Design review of a minibinder against a bacterial DUF3263 domain-containing protein

The target is a bacterial DUF3263 domain-containing protein, with this sequence: MALTQRDRDILDFERSWWTSTSPKDVQIRERFELSTTRYHQVLNEMLDTEEAMAYDPLVVRRLHRQRDRRRRARLEPKVIEEDGTR

The starting design is a 91-residue minibinder: SEEELEKARAKTDPGFEELPEEEFQGHLAAILRGLAAPAAAIKAALSGPEARAALLQLLIEYVQKYEEENGVVFSSRQLRRIARRFVRATQ

All structures and binding changes described here are computed predictions, not laboratory measurements.

Round 1 makes the binder mutations Phe16→Glu and Ile60→Tyr. Phe16, in a loop, rests on target Arg69, while Ile60, in helix 3, sits against target Arg15, Ser16, Trp18 and Thr19. Predicted binding strength for the variant seems far lower than for the parent sequence. No reliable pose emerges. Tyrosine may be too bulky for the space isoleucine fills, though losing the Phe16 ring could also contribute.

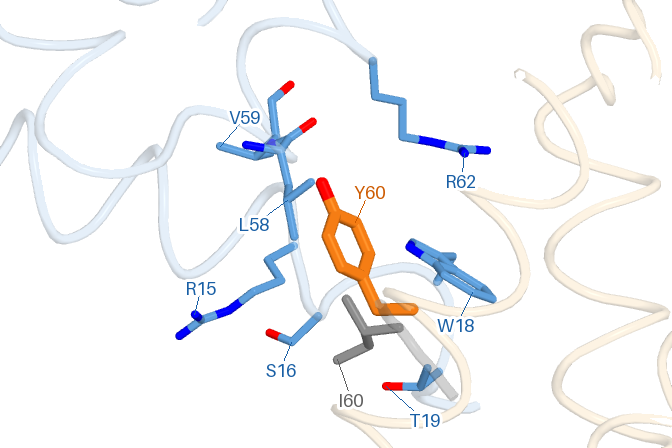
Ile60→Tyr is shown with the old side chain in gray, the new one in orange, and target residues including Arg15, Ser16, Trp18 and Thr19 in blue. The close-ups each come from a single predicted structure, whose polar contacts are dashed; some don't hold up in repeat predictions, and the text doesn't count them.

Round 2 combines Glu6→Arg, Leu59→Gln and Ile60→Leu. Glu6, in helix 1, has no stable target contact, whereas Leu59 joins Ile60 against target Trp18. All told, the variant is predicted to bind far more weakly than the parent sequence. It cannot be placed on the target with confidence. Disturbing two neighbors of the tryptophan at once is a plausible cause, since even leucine branches differently from isoleucine.

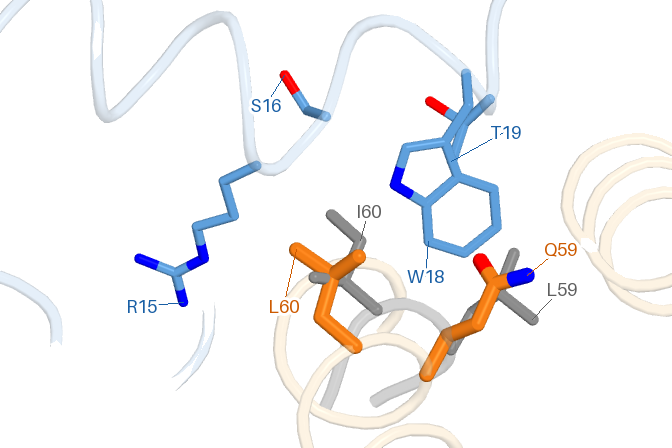
Ile60→Leu and Leu59→Gln appear with target Arg15, Ser16, Trp18 and Thr19.

Round 3 puts Leu56→Tyr, Gln57→Tyr and Glu68→Trp into helix 3. Leu56 touches target Thr19, Gln57 hydrogen-bonds to target Arg15, and Glu68 forms a salt bridge with target Arg61 while lying against Arg65. Seemingly, the variant's computed affinity is lower than that of the parent sequence. Tyr56 still reaches the threonine and Trp68 lies on both arginines, but the salt bridge and the hydrogen bond are gone. Those polar losses probably outweigh the contacts gained elsewhere.

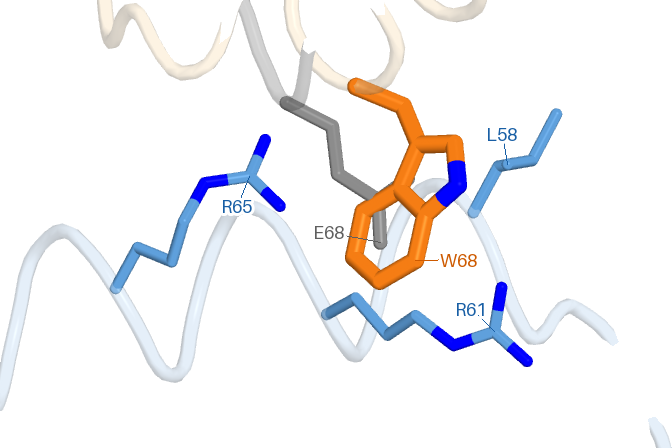
Glu68→Trp is drawn beside target Leu58, Arg61 and Arg65.

Round 4 pairs Leu59→Tyr with Gly71→Tyr. Leu59 leans on target Trp18, and loop residue Gly71 only grazes target Arg69. The variant's affinity is estimated to be far lower than that of the parent sequence. There is no dependable pose to inspect. A tyrosine could crowd the tryptophan, or the loop could need the backbone freedom of glycine.

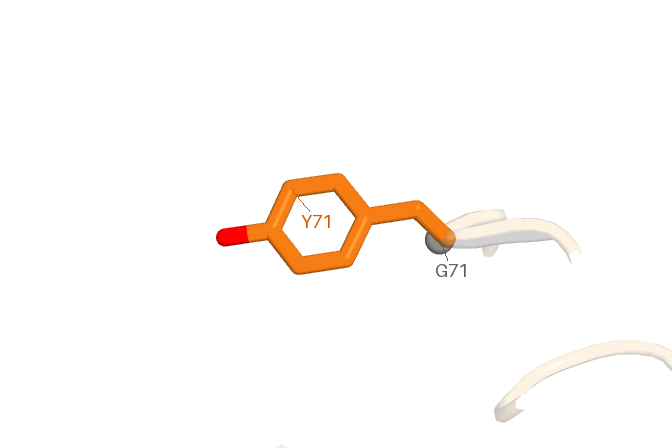
Gly71→Tyr is shown with the variant laid onto the parent's pose and no target residue close enough to draw.

Round 5 makes one mutation in helix 3, Gln64→Leu, where the glutamine lies against target Leu58. The takeaway is that predicted binding improves greatly. Leu64 keeps the same partner, and binder Arg80 gains a hydrogen bond to the backbone of target Ser20. A nonpolar side chain likely suits the target leucine better than an amide, which gives up water on burial. The variant becomes the parent sequence.

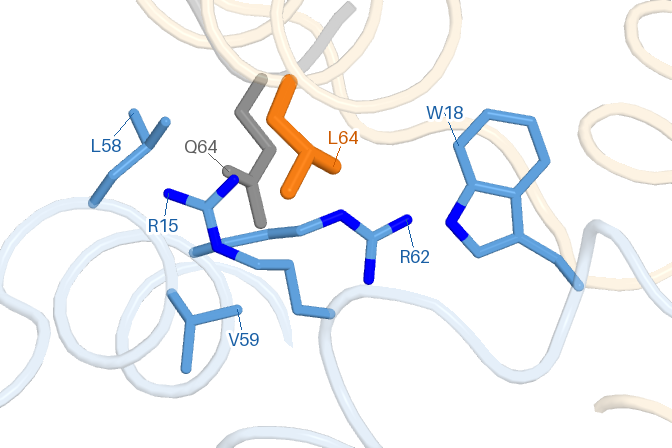
Gln64→Leu appears among target Arg15, Trp18, Leu58, Val59 and Arg62.

Round 6 tries Val72→Ile and Ala83→Asn. Loop residue Val72 brushes target Arg65, and Ala83, in helix 4, contacts target Trp18. Modelled binding strength seems higher than for the parent sequence. Asn83 reaches target Thr19 as well as Trp18, while Ile72 lightly meets target Arg65 and Arg69. The longer side chains may cover more of the target, though neither is tested alone. Both are carried forward.

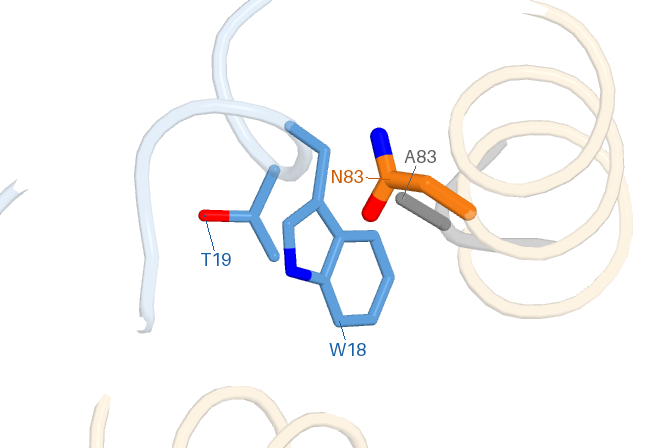
Ala83→Asn is shown with target Trp18 and Thr19.

Round 7 introduces Lys11→Arg, Leu59→Arg and Val73→Asp. Lys11, in helix 1, has no regular partner, Leu59 contacts target Trp18, and loop residue Val73 lies on target Arg65 and Gln66. All told, the variant is expected to bind about as well as the parent sequence, which is kept. Asp73 forms salt bridges with target Arg65 and Arg69, but Arg59 only skims the tryptophan and binder Glu68 loses packing. Gains and losses may cancel.

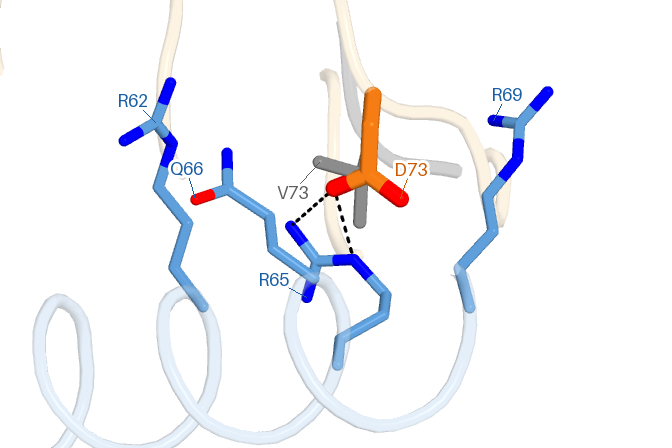
Val73→Asp is drawn with target Arg62, Arg65, Gln66 and Arg69.

Round 8 makes Leu56→Val, Leu59→Phe and Leu79→Val. Leu56 touches target Thr19, while Leu59 and helix 4 residue Leu79 both meet target Trp18. The variant's predicted affinity appears lower than that of the parent sequence. Phe59 and Val79 still touch the tryptophan, but binder Val63 no longer does, and binder Val56 and Ile60 lose the threonine. All three replacements are hydrophobic, which suggests that shape matters in this cluster too.

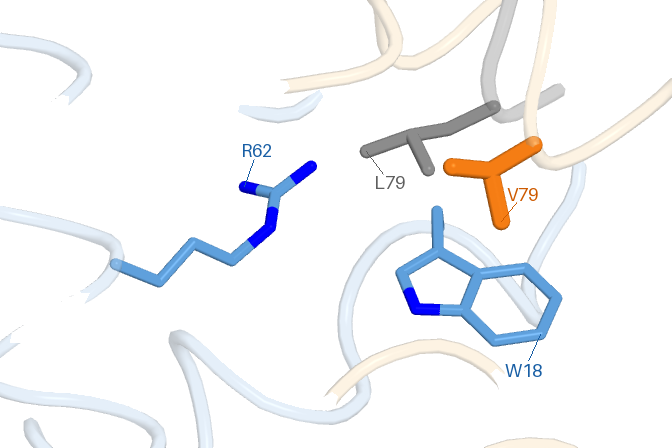
Leu79→Val appears beside target Trp18 and Arg62.

Round 9 tests Arg80→Asn in helix 4. The arginine lies along target Trp17 and Thr21 and hydrogen-bonds to the target backbone at Ser20, Thr21 and Ser22. The variant's affinity is estimated to be close to that of the parent sequence, so Arg80 stays. Asn80 bonds to the backbone of target Trp18 instead. Either that compensates, or the arginine's network is worth less than it looks.

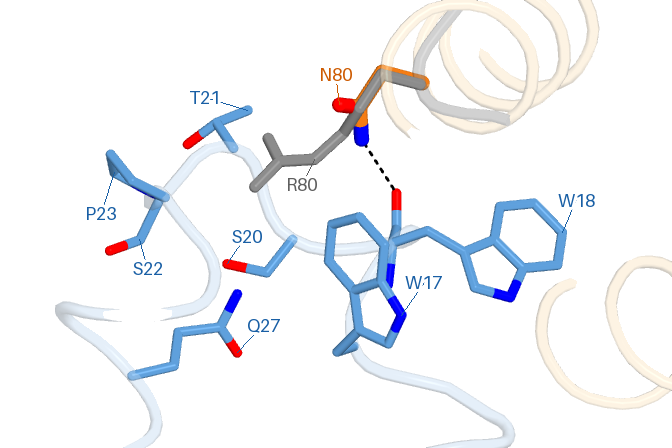
Arg80→Asn is shown with target residues including Trp17, Trp18, Ser20, Thr21 and Ser22.

Round 10 makes Glu2→Asn, at a helix 1 position with no lasting target contact. The takeaway here is that computed binding holds steady. Asn2 finds no stable partner either, which likely explains why removing the charge matters little. The parent sequence is unchanged.

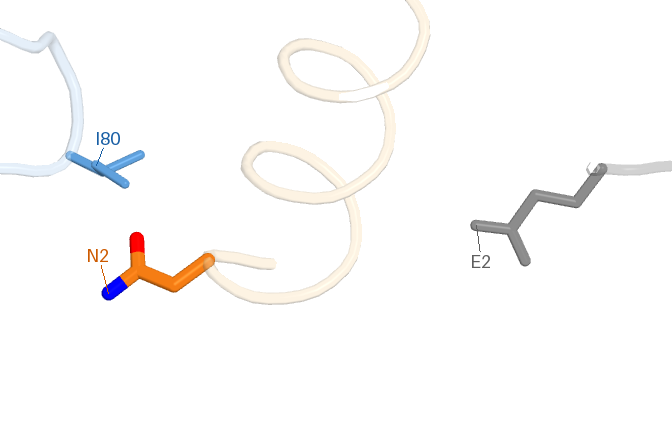
Glu2→Asn is drawn with target Ile80, with the old binder laid onto the new pose.

Round 11 combines Lys11→Leu, Pro14→Ala and Glu68→Ser. Lys11 has no settled contact, the loop backbone at Pro14 hydrogen-bonds to target Arg70, and Glu68 forms salt bridges with target Arg61 and Arg65. Predicted binding strength seems level with the parent sequence, which is retained. The pose shifts, bringing Leu11 onto a target patch that includes Leu43, Leu47 and Leu63. Ala14 keeps the backbone bond, but Ser68 makes no salt bridges and binder Ile60 leaves target Trp18. The new hydrophobic contact may offset those losses.

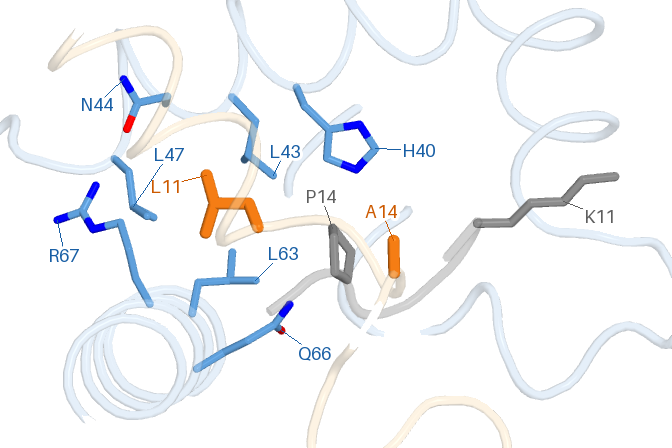
Lys11→Leu and Pro14→Ala appear near target Leu43, Asn44, Leu47, Leu63, Gln66 and Arg67, with the old binder laid onto the new pose.

Round 12 tests Phe16→Leu, where the ring rests on target Arg69 and Arg70. All told, the variant is modelled to bind much like the parent sequence, and it is not adopted. Leu16 keeps only the contact with target Arg69. A smaller nonpolar side chain is apparently enough here.

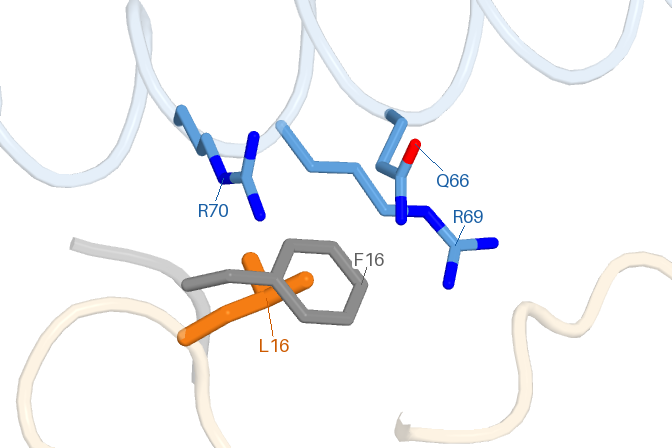
Phe16→Leu is shown beside target Gln66, Arg69 and Arg70.

Round 13 pairs Lys11→Tyr with Asp13→Tyr. Lys11 lacks a consistent partner, and loop residue Asp13 just reaches target Gln66. Seemingly, predicted affinity is about the same as for the parent sequence. Neither tyrosine settles on the target, so the rings probably add little buried surface. Neither is kept.

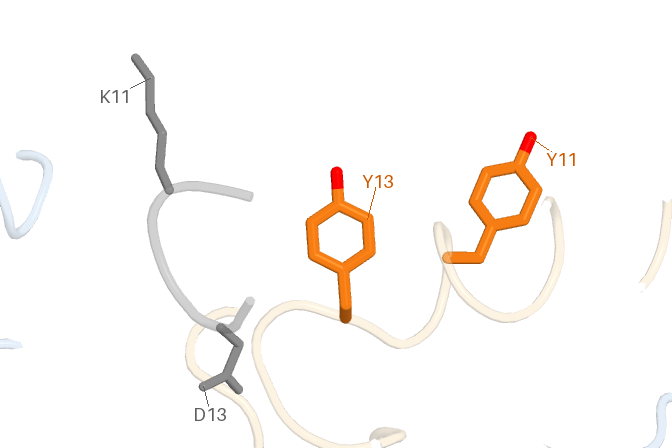
Lys11→Tyr and Asp13→Tyr are shown with the old binder laid onto the new pose and no target residue near enough to draw.

Round 14 makes Glu68→Lys, Ile72→Gln and Leu79→Phe. Glu68 pairs with target Arg61 and Arg65, Ile72 grazes target Arg65 and Arg69, and Leu79 sits on target Trp18. The variant's affinity is estimated to be far below that of the parent sequence. Lys68 touches target Leu58 but loses both salt bridges and puts a positive charge near target Arg61. Repulsion is a likely cause, although Phe79, now against target Trp18 and Arg62, may also fit poorly.

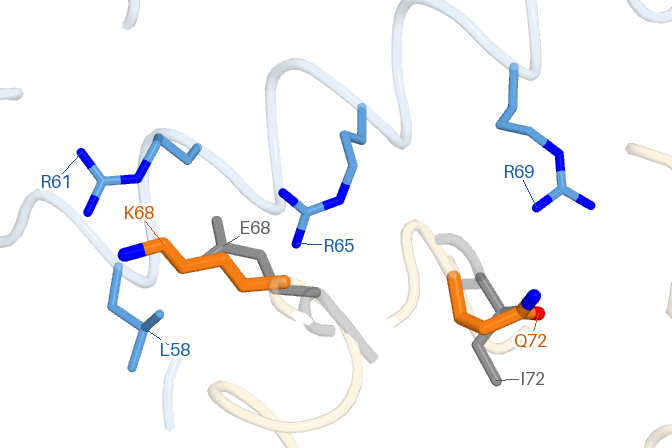
Glu68→Lys and Ile72→Gln are drawn with target Leu58, Arg61, Arg65 and Arg69.

Round 15 tries Arg80→Lys, replacing the side chain that spans target Trp17 and the backbone from Ser20 to Ser22. The upshot is that predicted binding stays about level, and the parent sequence stands. Lys80 keeps the tryptophan contact and the bonds to target Ser20 and Ser22. Together with the asparagine result, this suggests that quite different hydrogen-bond donors can serve here.

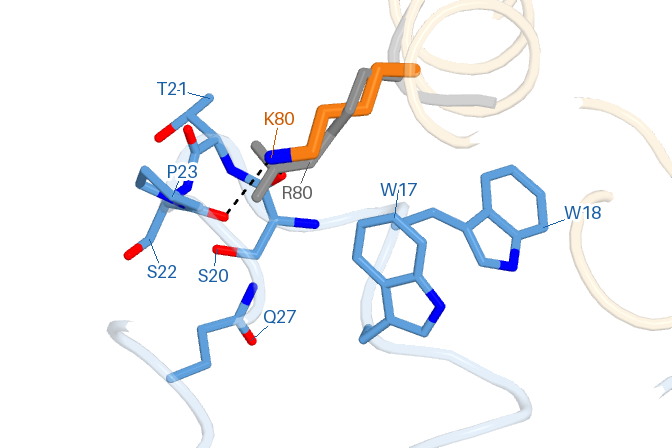
Arg80→Lys appears with target residues including Trp17, Ser20, Thr21 and Ser22.

Round 16 introduces Lys11→Arg, Ser76→Ile and Leu79→Asp. Lys11 holds no stable contact, while in helix 4 Ser76 meets target Trp17 and Leu79 meets target Trp18. Computed binding strength seems far lower than for the parent sequence. No trustworthy pose results. Burying a carboxylate against the tryptophan would be costly and is the leading suspect, but the larger side chain at position 76 cannot be ruled out.

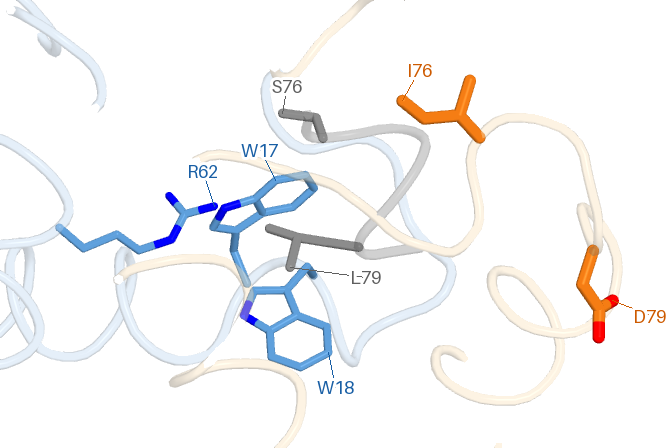
Ser76→Ile and Leu79→Asp are shown near target Trp17, Trp18 and Arg62, with the variant laid onto the parent's pose.

Round 17 makes Ala44→Ser in helix 2, where the alanine has no sustained contact with the target. All told, the variant is predicted to bind about as strongly as the parent sequence. The serine also stays off the interface, so its hydroxyl presumably has nothing to offer the target. Ala44 is retained.

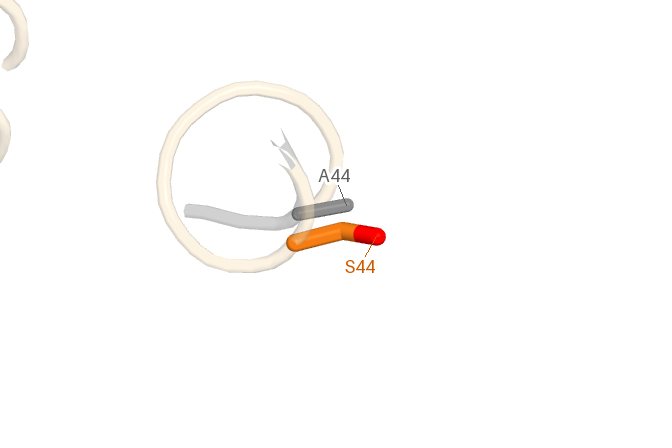
Ala44→Ser is shown with no target residue within drawing distance.

Round 18 tests Leu79→Met, changing a side chain that lies against target Trp18. The variant's modelled affinity appears about equal to that of the parent sequence, which is kept. Met79 stays on the tryptophan, although the pose shifts. Methionine is flexible, nonpolar and close to leucine in size, which probably lets it do the same job.

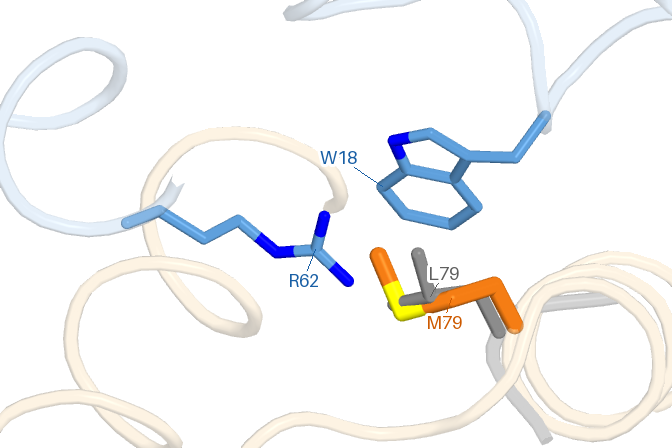
Leu79→Met is drawn beside target Trp18 and Arg62.

Round 19 combines Arg9→Asp, Glu17→Pro and Leu56→Phe. Arg9, in helix 1, has no regular partner, loop residue Glu17 forms a salt bridge with target Lys78, and Leu56 touches target Thr19. The variant's affinity is estimated to be higher than that of the parent sequence. Pro17 trades the salt bridge for packing against target Arg69 and Ala73, Phe56 stays on the threonine, and Asp9 brushes target Trp17. Binder Leu5 also settles onto target Thr21, Ser22 and Pro23. A stiffer loop and a better-seated helix 1 may explain the gain, but no single mutation can be credited. All three are carried forward.

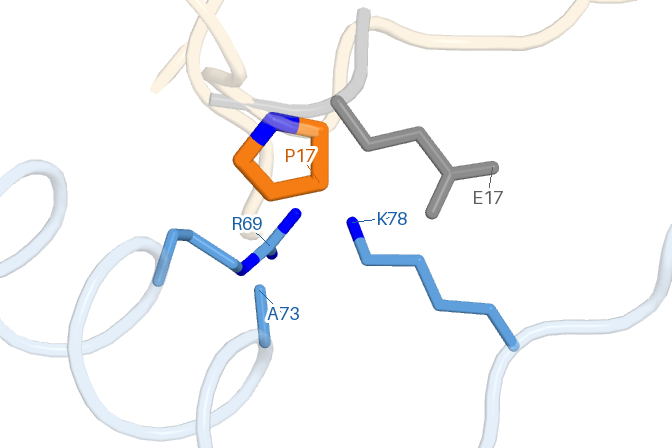
Glu17→Pro appears with target Arg69, Ala73 and Lys78.

The best design of the series is the round 19 variant, which carries Arg9→Asp, Glu17→Pro, Leu56→Phe, Gln64→Leu, Val72→Ile and Ala83→Asn. Its interface is modelled with confidence, and it is predicted to bind far better than the starting design.

Its sequence is: SEEELEKADAKTDPGFPELPEEEFQGHLAAILRGLAAPAAAIKAALSGPEARAALFQLLIEYVLKYEEENGIVFSSRQLRRINRRFVRATQ

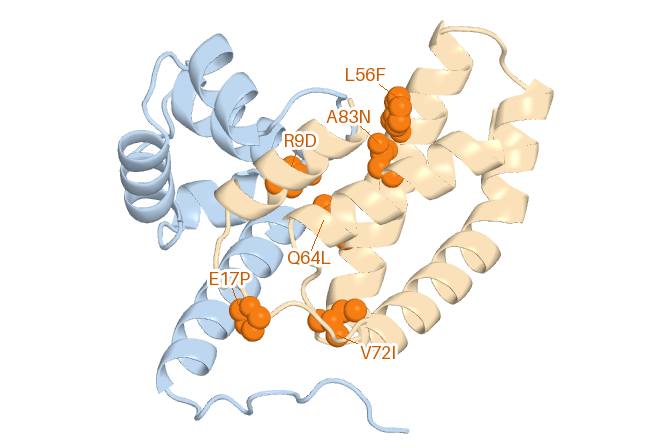
The whole final complex is shown with the target in pale blue, the binder in pale orange, and side chains that differ from the start as orange spheres.

The predictions favor a binder that surrounds target Trp18 with well-fitted nonpolar side chains and covers target Leu58 with another. Leucine at binder position 64 does the latter and is the only gain traced to a single mutation. Binder Leu59, Ile60, Val63 and Leu79 gather around the tryptophan, with Asn83 extending to target Thr19. Ile60 is best left alone, since both variants that change it fare far worse. Position 79 accepts methionine, whereas valine, phenylalanine and aspartate appear only in poorer combinations. Leucine is the safer choice at 59, though arginine is tolerated in one combination.

Along the target's arginine-rich helix, the predictions favor acidic partners and nonpolar packing. Binder Glu67 pairs with target Arg62 and binder Glu68 with target Arg61 and Arg65, while binder Phe16, Pro17 and Val73 lie along the same helix. Position 16 also takes leucine, and position 80, facing the target backbone, takes arginine, lysine or asparagine. The changes to avoid, all judged from combined mutations, are a positive charge at 68, a negative charge at 79, tyrosines at 59 and 71 together, and reshaping several neighbors of target Trp18 at once.